The binder covers a patch of N-alpha-acetyltransferase 60 where a helix lies beside strands and an acidic loop. Leucines, valines and a proline give the patch a nonpolar center, and most of the charged side chains around it are negative. All structures and binding changes described here are computational predictions, not observations.

Target sequence: MTRTSVRVEPATIASKDLLAALHGEIFTSEEQVWNAGSFANLMAMPGMLAWLAVDIQADEDLPVGLALTRFSGDEGEIMTIGVVPTARRGGVAAGLLGEITDHADRSDAGLFLEVAAENDPAIQLYLAHDFTEVGRRKNYYKRRNGDRVDALVLKRNPSGS

Starting design, an 80-residue minibinder: MTEAEKLKAKYEQLVKDIKEFLKETPVPDKYHRQFKKLKSKFDKKLKEYEKGPSEYKFRVLEYLYENIDYFYNKLRADNQ

Here is the predicted structure of the unmutated complex.
């Protein structure tokens, strides 16, 4: 549980430029970074929720993380989640994930995501939040240098399953 | 005029407007303290932006500006 260092708040389409700037700062190794138009298009789709994480340590009010989720029926997908490099290891990702899992539980929804198999810190975070590995997609991600990386498919059941 | 120059100009006018309101209107001390904090945050991030501009840093400044604008709206609503 995130204490007082991170506030997670909803993001609206008015934040599309901030979300795109955060995405670019977070995912520097990705072949494609989502731009403001991509965020606007995704956020207009039914069931989409955008999340902004704000570092409030020392009264900074610094936007440092984002997530985008889609809920349909009893299932949710974490489409992207991340924290800028300078704010990692400070509980921001746990705070984002905590708010998302709380929302999913209130909606009696499971959650799933794909994560690069080499991303051990993210995998450990998800495992700590009751996700389990349910699949693997070979050569799923394409890196800027042309390398391909497997994705793990992780799922979480609603609380009390 | 660059987007950063436009934002800085908007910020300077907003600060001027808030200072004038606080001078003319008795308000609880909490509003003076909040304004000082918000201004300090923006000024700090503006210095960081000017040392090494980036899209992320600019959007952080916009975010902070909107927080100050929200504060000003609440200041007026609560005290007029």
């Amino acid at each position: 549980m995130t204490r007082t260092s991170v506030r997670v708040e909803p993001a609206t389409i008015a934040s599309k430029d901030l979300l795109a700037a955060l995405h670019g700062e977070i995912f520097t190794s990705e072949e494609q970074v989502w731009n403001a138009g991509s965020f606007a298009n995704l956020m207009a789709m039914p069931g989409m929720l955008a999340w902004l994480a704000v570092d409030i340590q020392a009264d900074e009010d610094l936007p440092v993380g984002l997530a985008l989720t889609r809920f349909s029926g009893d299932e949710g997908e974490i489409m992207t989640i991340g924290v800028v490099p300078t704010a990692r290891r400070g509980g921001v990702a746990a705070g984002l994930l905590g708010e998302i899992t709380d929302h999913a539980d209130r909606s009696d929804a499971g959650l799933f995501l794909e994560v690069a198999a080499e991303n051990d810190p993210a995998i450990q975070l998800y495992l700590a939040h009751d996700f389990t590995e349910v699949g693997r997609r070979k050569n799923y991600y394409k890196r800027r240098n042309g390398d391909r990386v497997d994705a793990l498919v992780l799922k979480r059941n609603p609380s009390g399953s | 005029m660059t987007e950063a120059e436009k934002l800085k100009a908007k910020y300077e006018q907003l600060v001027k407007d808030i200072k004038e309101f606080l001078k003319e209107t008795p308000v609880p001390d909490k509003y003076h303290r909040q304004f000082k904090k918000l201004k300090s945050k923006f000024d700090k991030k503006l210095k960081e932006y000017e040392k090494g501009p980036s899209e992320y840093k600019f959007r952080v400044l916009e975010y902070l500006y909107e927080n100050i604008d929200y504060f000003y709206n609440k200041l007026r609503a609560d005290n007029q």

The binder's third helix lays Y56, R59, V60 and Y63 across target L18, A21, L22, L62 and P63. Its second helix offers K41, K44 and K45 to the target's acidic stretch of D59, E60 and D61. Each step mutates the working design, meaning the best binder so far.

Step 1 changes E to R at position 55 and R to K at position 76, both in the third helix. E55 grazes target A21, and R76 has no stable contact. The result is a poorer predicted binder, so the starting design stays. The variant cannot be placed on the target with confidence, which leaves no contacts to interpret.

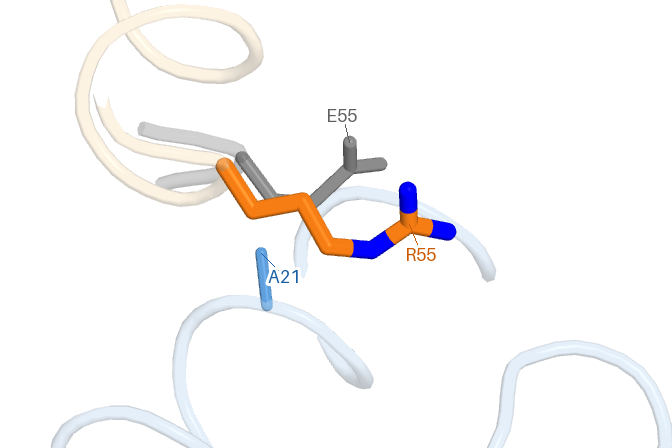
E to R at position 55 near target A21, with the old side chain gray, the new one orange and target residues blue. Each close-up shows one of several predicted models, with close polar atoms joined by dashes; the text follows the consensus of the predictions, so the two can differ.

Step 2 changes K to H at position 37, which brushes target D59 from the second helix, and V to P at position 60, which rests on target L62 and P63. The pair is computed to be unfavorable and is dropped. The binder sits differently, with H37 hydrogen bonding to target D130 and P60 against target Q124. Proline lacks a backbone amide hydrogen and may distort the third helix, though its effect is not isolated.

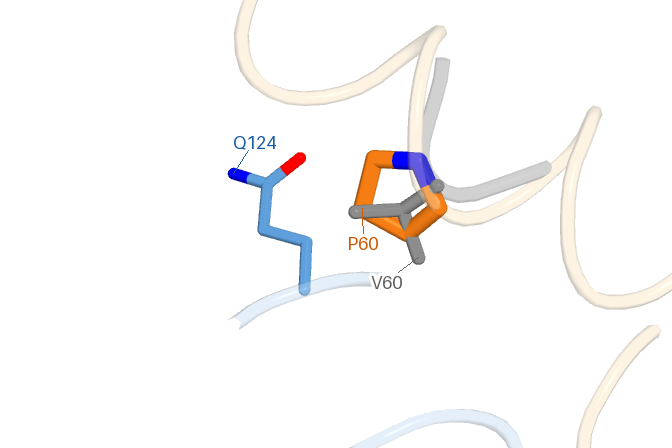
V to P at position 60 with target Q124, the old binder overlaid on the new pose.

Step 3 changes K to R at positions 41 and 45. K41 lies against target D59 and E60, hydrogen bonds to the D59 backbone and forms a salt bridge with D61, while K45 pairs with target E60. The mutations are expected to enhance affinity and enter the working design. R41 keeps the backbone bond and salt bridge, now packing against target D61. R45 keeps its salt bridge and also reaches target L62, and binder N67 gains a hydrogen bond to target D61. Arginine probably suits this stretch because it preserves the charge while adding reach and a flat face for packing.

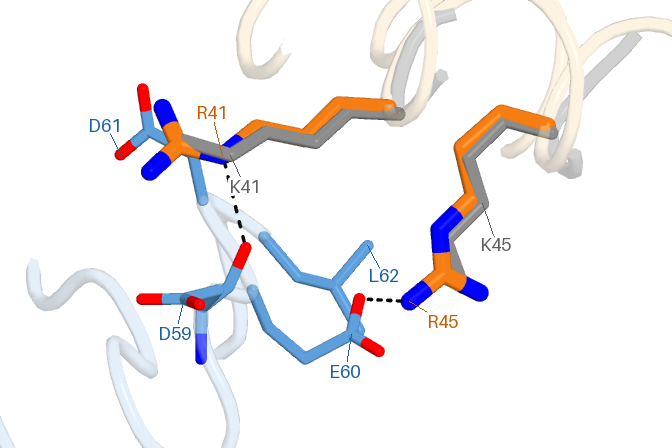
K to R at positions 41 and 45, with target D59, E60, D61 and L62.

Step 4 changes Q to E at position 34, a second-helix site with no lasting contact, and L to Y at position 64, which leans on target D61 from the third helix. This is a better predicted binder and becomes the working design. Y64 still meets D61, and both it and binder R41 gain hydrogen bonds to the target E60 backbone, while binder N67 loses its bond to D61. The backbone bonds may account for the gain, but E34 could contribute too.

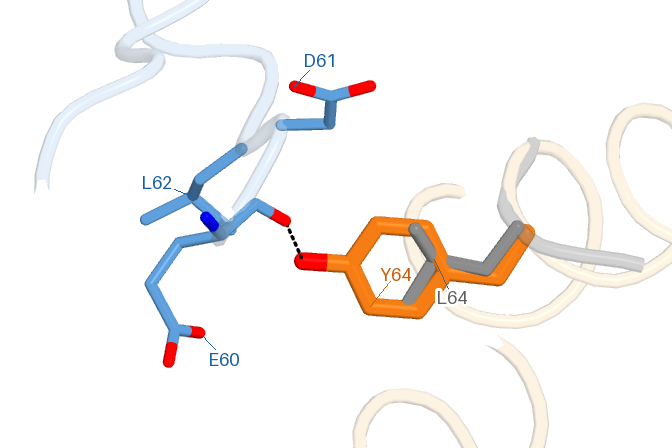
L to Y at position 64, with target E60, D61 and L62.

Step 5 changes K to S at position 37, now packed against target D59, and Y to H at position 56, which touches target L22, E25 and V84 and hydrogen bonds to the P63 backbone. Affinity is expected to fall sharply, and neither mutation is kept. S37 hydrogen bonds to D59, but H56 retains only E25. The smaller, more polar ring probably cannot fill the site as tyrosine does.

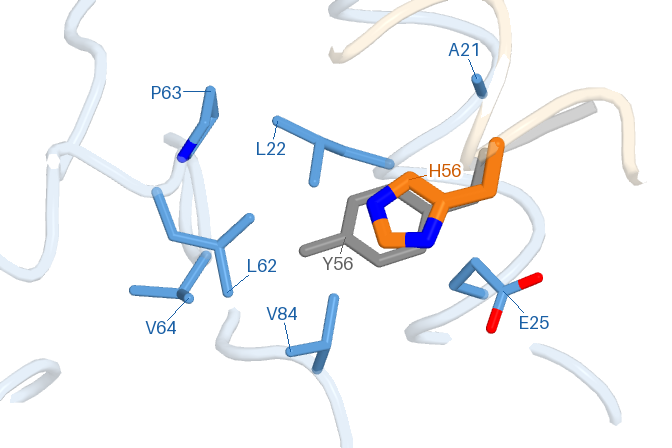
Y to H at position 56, with target residues including L22, E25, P63 and V84.

Step 6 changes R to K at position 45, which engages target E60 and L62, and Y to F at position 56, which spans target L22, E25, V84 and the P63 backbone. The combination is computed to be unfavorable and is set aside. K45 keeps the salt bridge but loses L62, and binder R41 loses its bond to the target D59 backbone. F56 touches target A21, L22 and E25, without V84 or the P63 bond. The tyrosine hydroxyl may anchor the ring, although the lysine could share the cost.

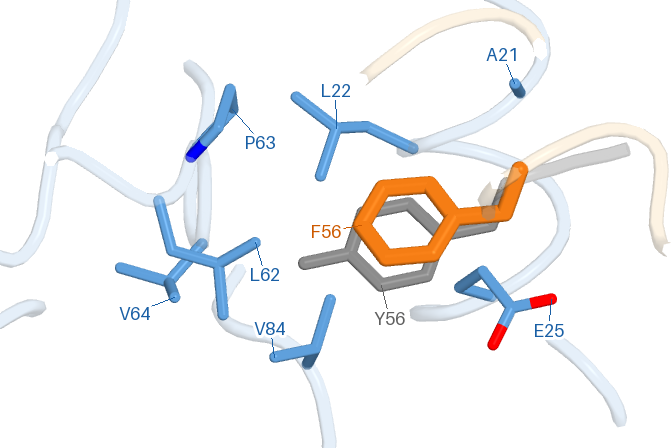
Y to F at position 56, with target residues including A21, L22, E25 and P63.

Step 7 changes K to R at position 37, which rests on target D59, and R to I at position 59, which lies along target D17, L18 and A21 and forms a salt bridge with D17. The variant is a much poorer predicted binder and is discarded. R37 has no stable contact, and I59 touches target A21 and L22 with no charge to offer D17. Binder R41 and R45 also lose contacts, and gains at binder Y63 and E66 apparently do not compensate.

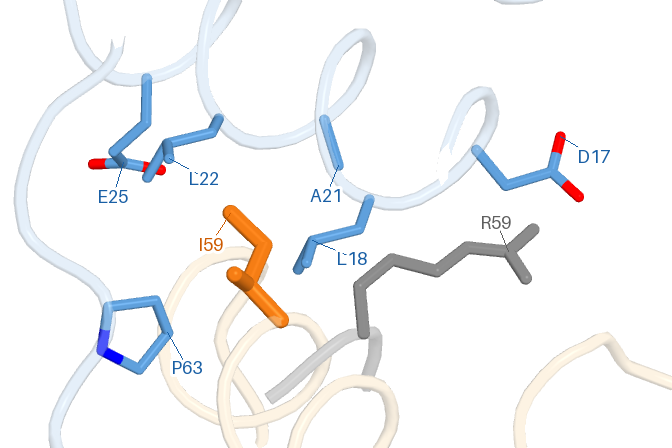
R to I at position 59, with target residues including D17, L18, A21 and L22.

Step 8 changes K to L at position 37 and R to L at position 59, replacing the side chains that meet target D59 and target D17, L18 and A21, respectively. This is expected to reduce affinity greatly, so the working design stands. No reliable pose emerges. Removing positive charges that face an acidic surface is a plausible cause, but there are no contacts to confirm it.

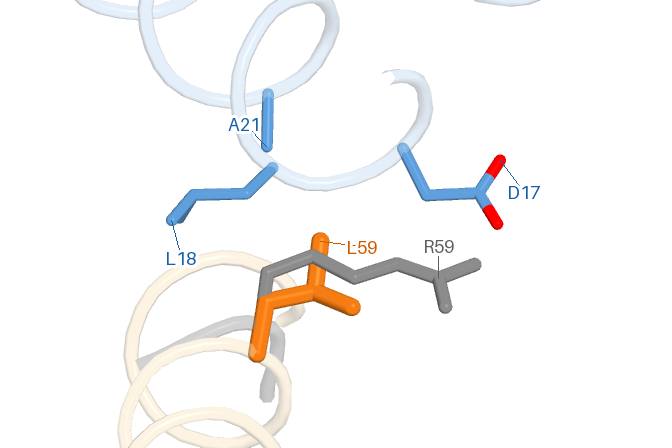
R to L at position 59, with target D17, L18 and A21.

Step 9 changes R to N at position 59, the partner of target D17, and Y to F at position 64, which touches target D61 and bonds to the E60 backbone. The pair is computed to be strongly unfavorable and is not kept. N59 still lies against target D17, L18 and A21 but makes no salt bridge. F64 meets target D61 and L62 without the backbone bond. These large predicted losses with isoleucine, leucine and asparagine at 59 suggest that the charge matters, though each comes with another mutation.

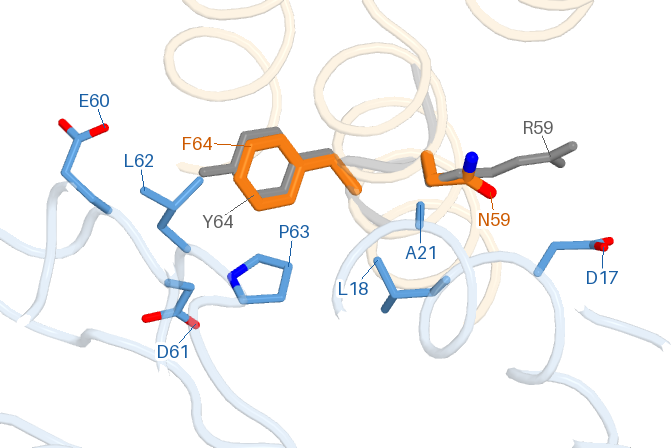
R to N at position 59 and Y to F at position 64, with target residues including D17, L18, E60 and D61.

Step 10 changes K to Y at position 44 and R to Q at position 45. Both original residues form salt bridges with target E60, and R45 also touches target L62. A poorer predicted binder results, and it is dropped. Neither new side chain holds a contact, and binder Y63 loses one with target L52. Leaving E60 without these positive partners is the likely cost.

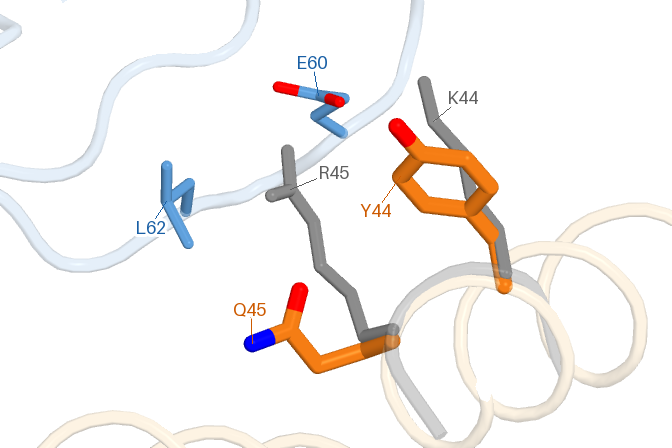
K to Y at position 44 and R to Q at position 45, with target E60 and L62.

Step 11 changes P to D at position 28, in a loop, and L to H at position 38, in the second helix. Neither original residue touches the target consistently. The mutations are computed to be favorable and are carried forward. The new residues also lack stable contacts, but binder K37 gains a salt bridge with target D59. The effect may be indirect, perhaps through the seating of the second helix.

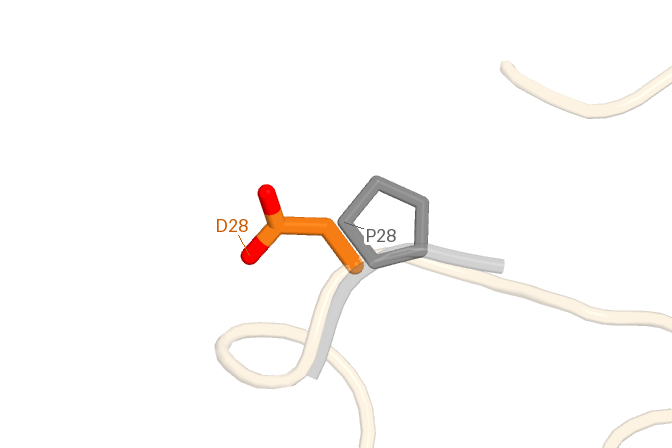
P to D at position 28, with no target residue close enough to draw.

Step 12 changes D to P at position 29, a second-helix site without a stable contact, and E to R at position 55, which skims target A21. This is expected to reduce affinity, and the working design is unchanged. P29 stays off the target and R55 only skims A21, while binder R41 loses its bond to the target E60 backbone. The contacts of the mutated residues do not explain the result.

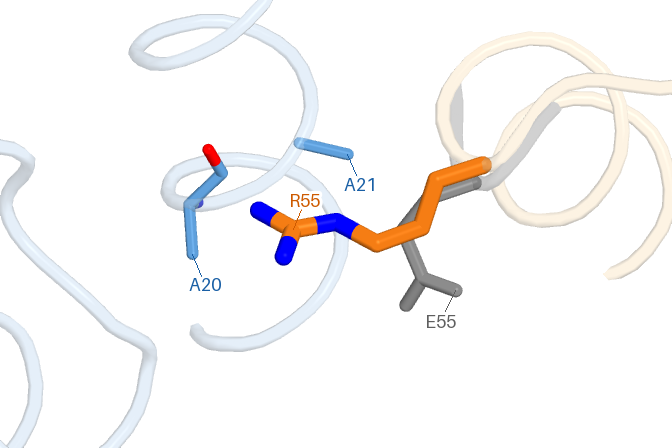
E to R at position 55, with target A20 and A21.

Step 13 changes Y to N at position 11, in the first helix, and D to P at position 29. Neither site has a lasting target contact. The variant is a far poorer predicted binder and is rejected. Both sites remain out of contact, yet binder K37 loses its salt bridge with target D59 and binder R41 loses its hold on target E60. An indirect disturbance of the second helix is possible.

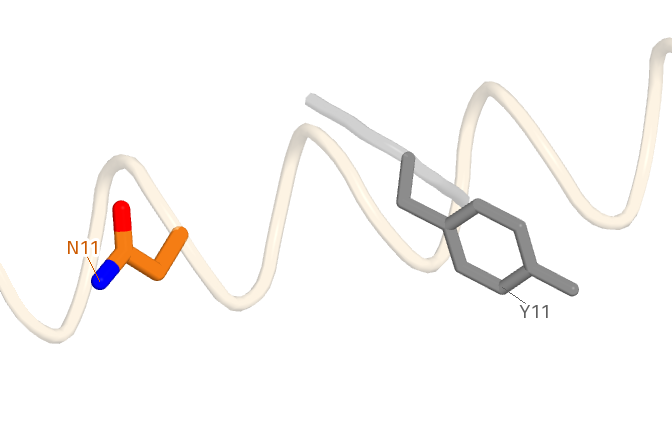
Y to N at position 11, the old binder overlaid on the new pose, with no target residue close enough to draw.

Step 14 changes E to K at position 20, in the first helix, and I to T at position 68, in the third, neither in regular contact with the target. Predicted affinity is essentially unchanged, and the working design stays. The new residues make no stable contacts either, which fits the outcome. Binder R41 again loses its bond to the target E60 backbone, suggesting that this bond alone is not decisive.

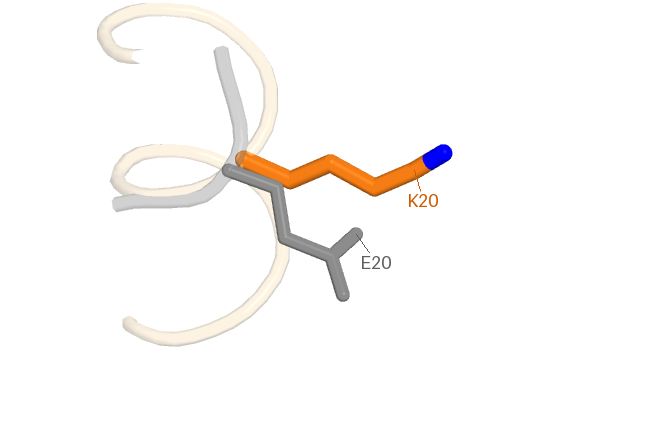
E to K at position 20, with no target residue close enough to draw.

Step 15 changes Y to N at position 11, which has no stable contact, and Y to A at position 64, which lies against target D61 and bonds to the E60 backbone. Together they are expected to enhance affinity, and both are kept. Neither new residue holds a contact. Binder E55 now packs against target A21, and binder Y63 and N67 gain packing and a hydrogen bond, respectively, with target D61. Meanwhile binder R41 loses its salt bridge with D61, and Y63 lets go of target E9 and L52.

A small residue at 64 may let the third helix settle differently, an alternative to the backbone bond that tyrosine supplies, but this exchange of contacts does not clearly explain the gain. N11 also appears in the much poorer predicted binder of step 13, so its own contribution is uncertain.

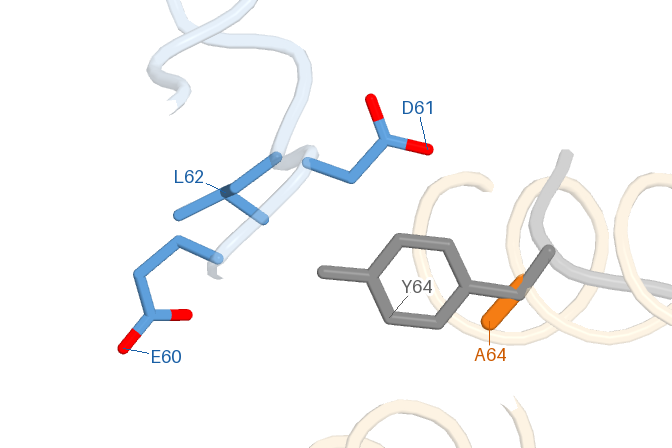
Y to A at position 64, with target E60, D61 and L62.

The design from step 15 is the best overall and a far better predicted binder than the start, with a confidently modelled interface. It carries N11, D28, E34, H38, R41, R45 and A64.

Final design: MTEAEKLKAKNEQLVKDIKEFLKETPVDDKYHREFKKHKSRFDKRLKEYEKGPSEYKFRVLEYAYENIDYFYNKLRADNQ

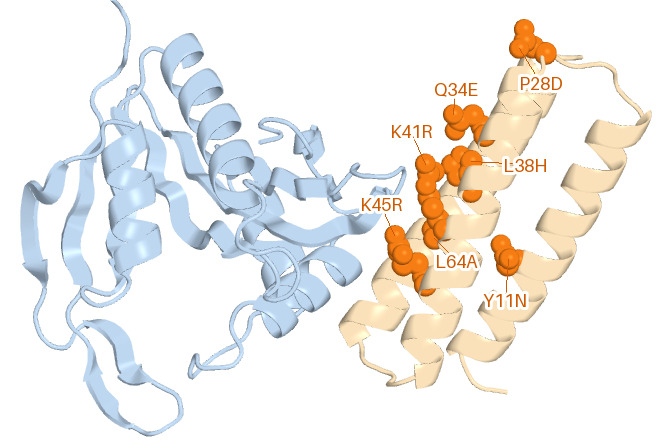
The final complex, with the target pale blue, the binder pale orange and side chains that differ from the start as orange spheres.

The predictions favor a binder that covers the target's nonpolar center and meets the surrounding acids with positive charge. On the second helix, that means K37, R41, K44 and R45 facing target D59, E60 and D61, with arginine preferred to lysine at 41 and 45 as a pair. On the third helix, they favor tyrosine at 56, which combines packing with a bond to the target P63 backbone, and arginine at 59 to pair with target D17. Binder V60 and Y63 supply nonpolar and aromatic surface over target L18, L62 and P63, while Y63 and N67 hydrogen bond to target R7 and D61, respectively. Position 64 needs no large side chain, at least alongside N11.

The predictions disfavor designs with a neutral residue at 59, neutral residues at both 44 and 45, histidine or phenylalanine at 56, arginine at 55, or proline at 29 or 60. Because the mutations come in pairs, each single-position preference is an inference, best supported where different variants agree, as they do at 56 and 59.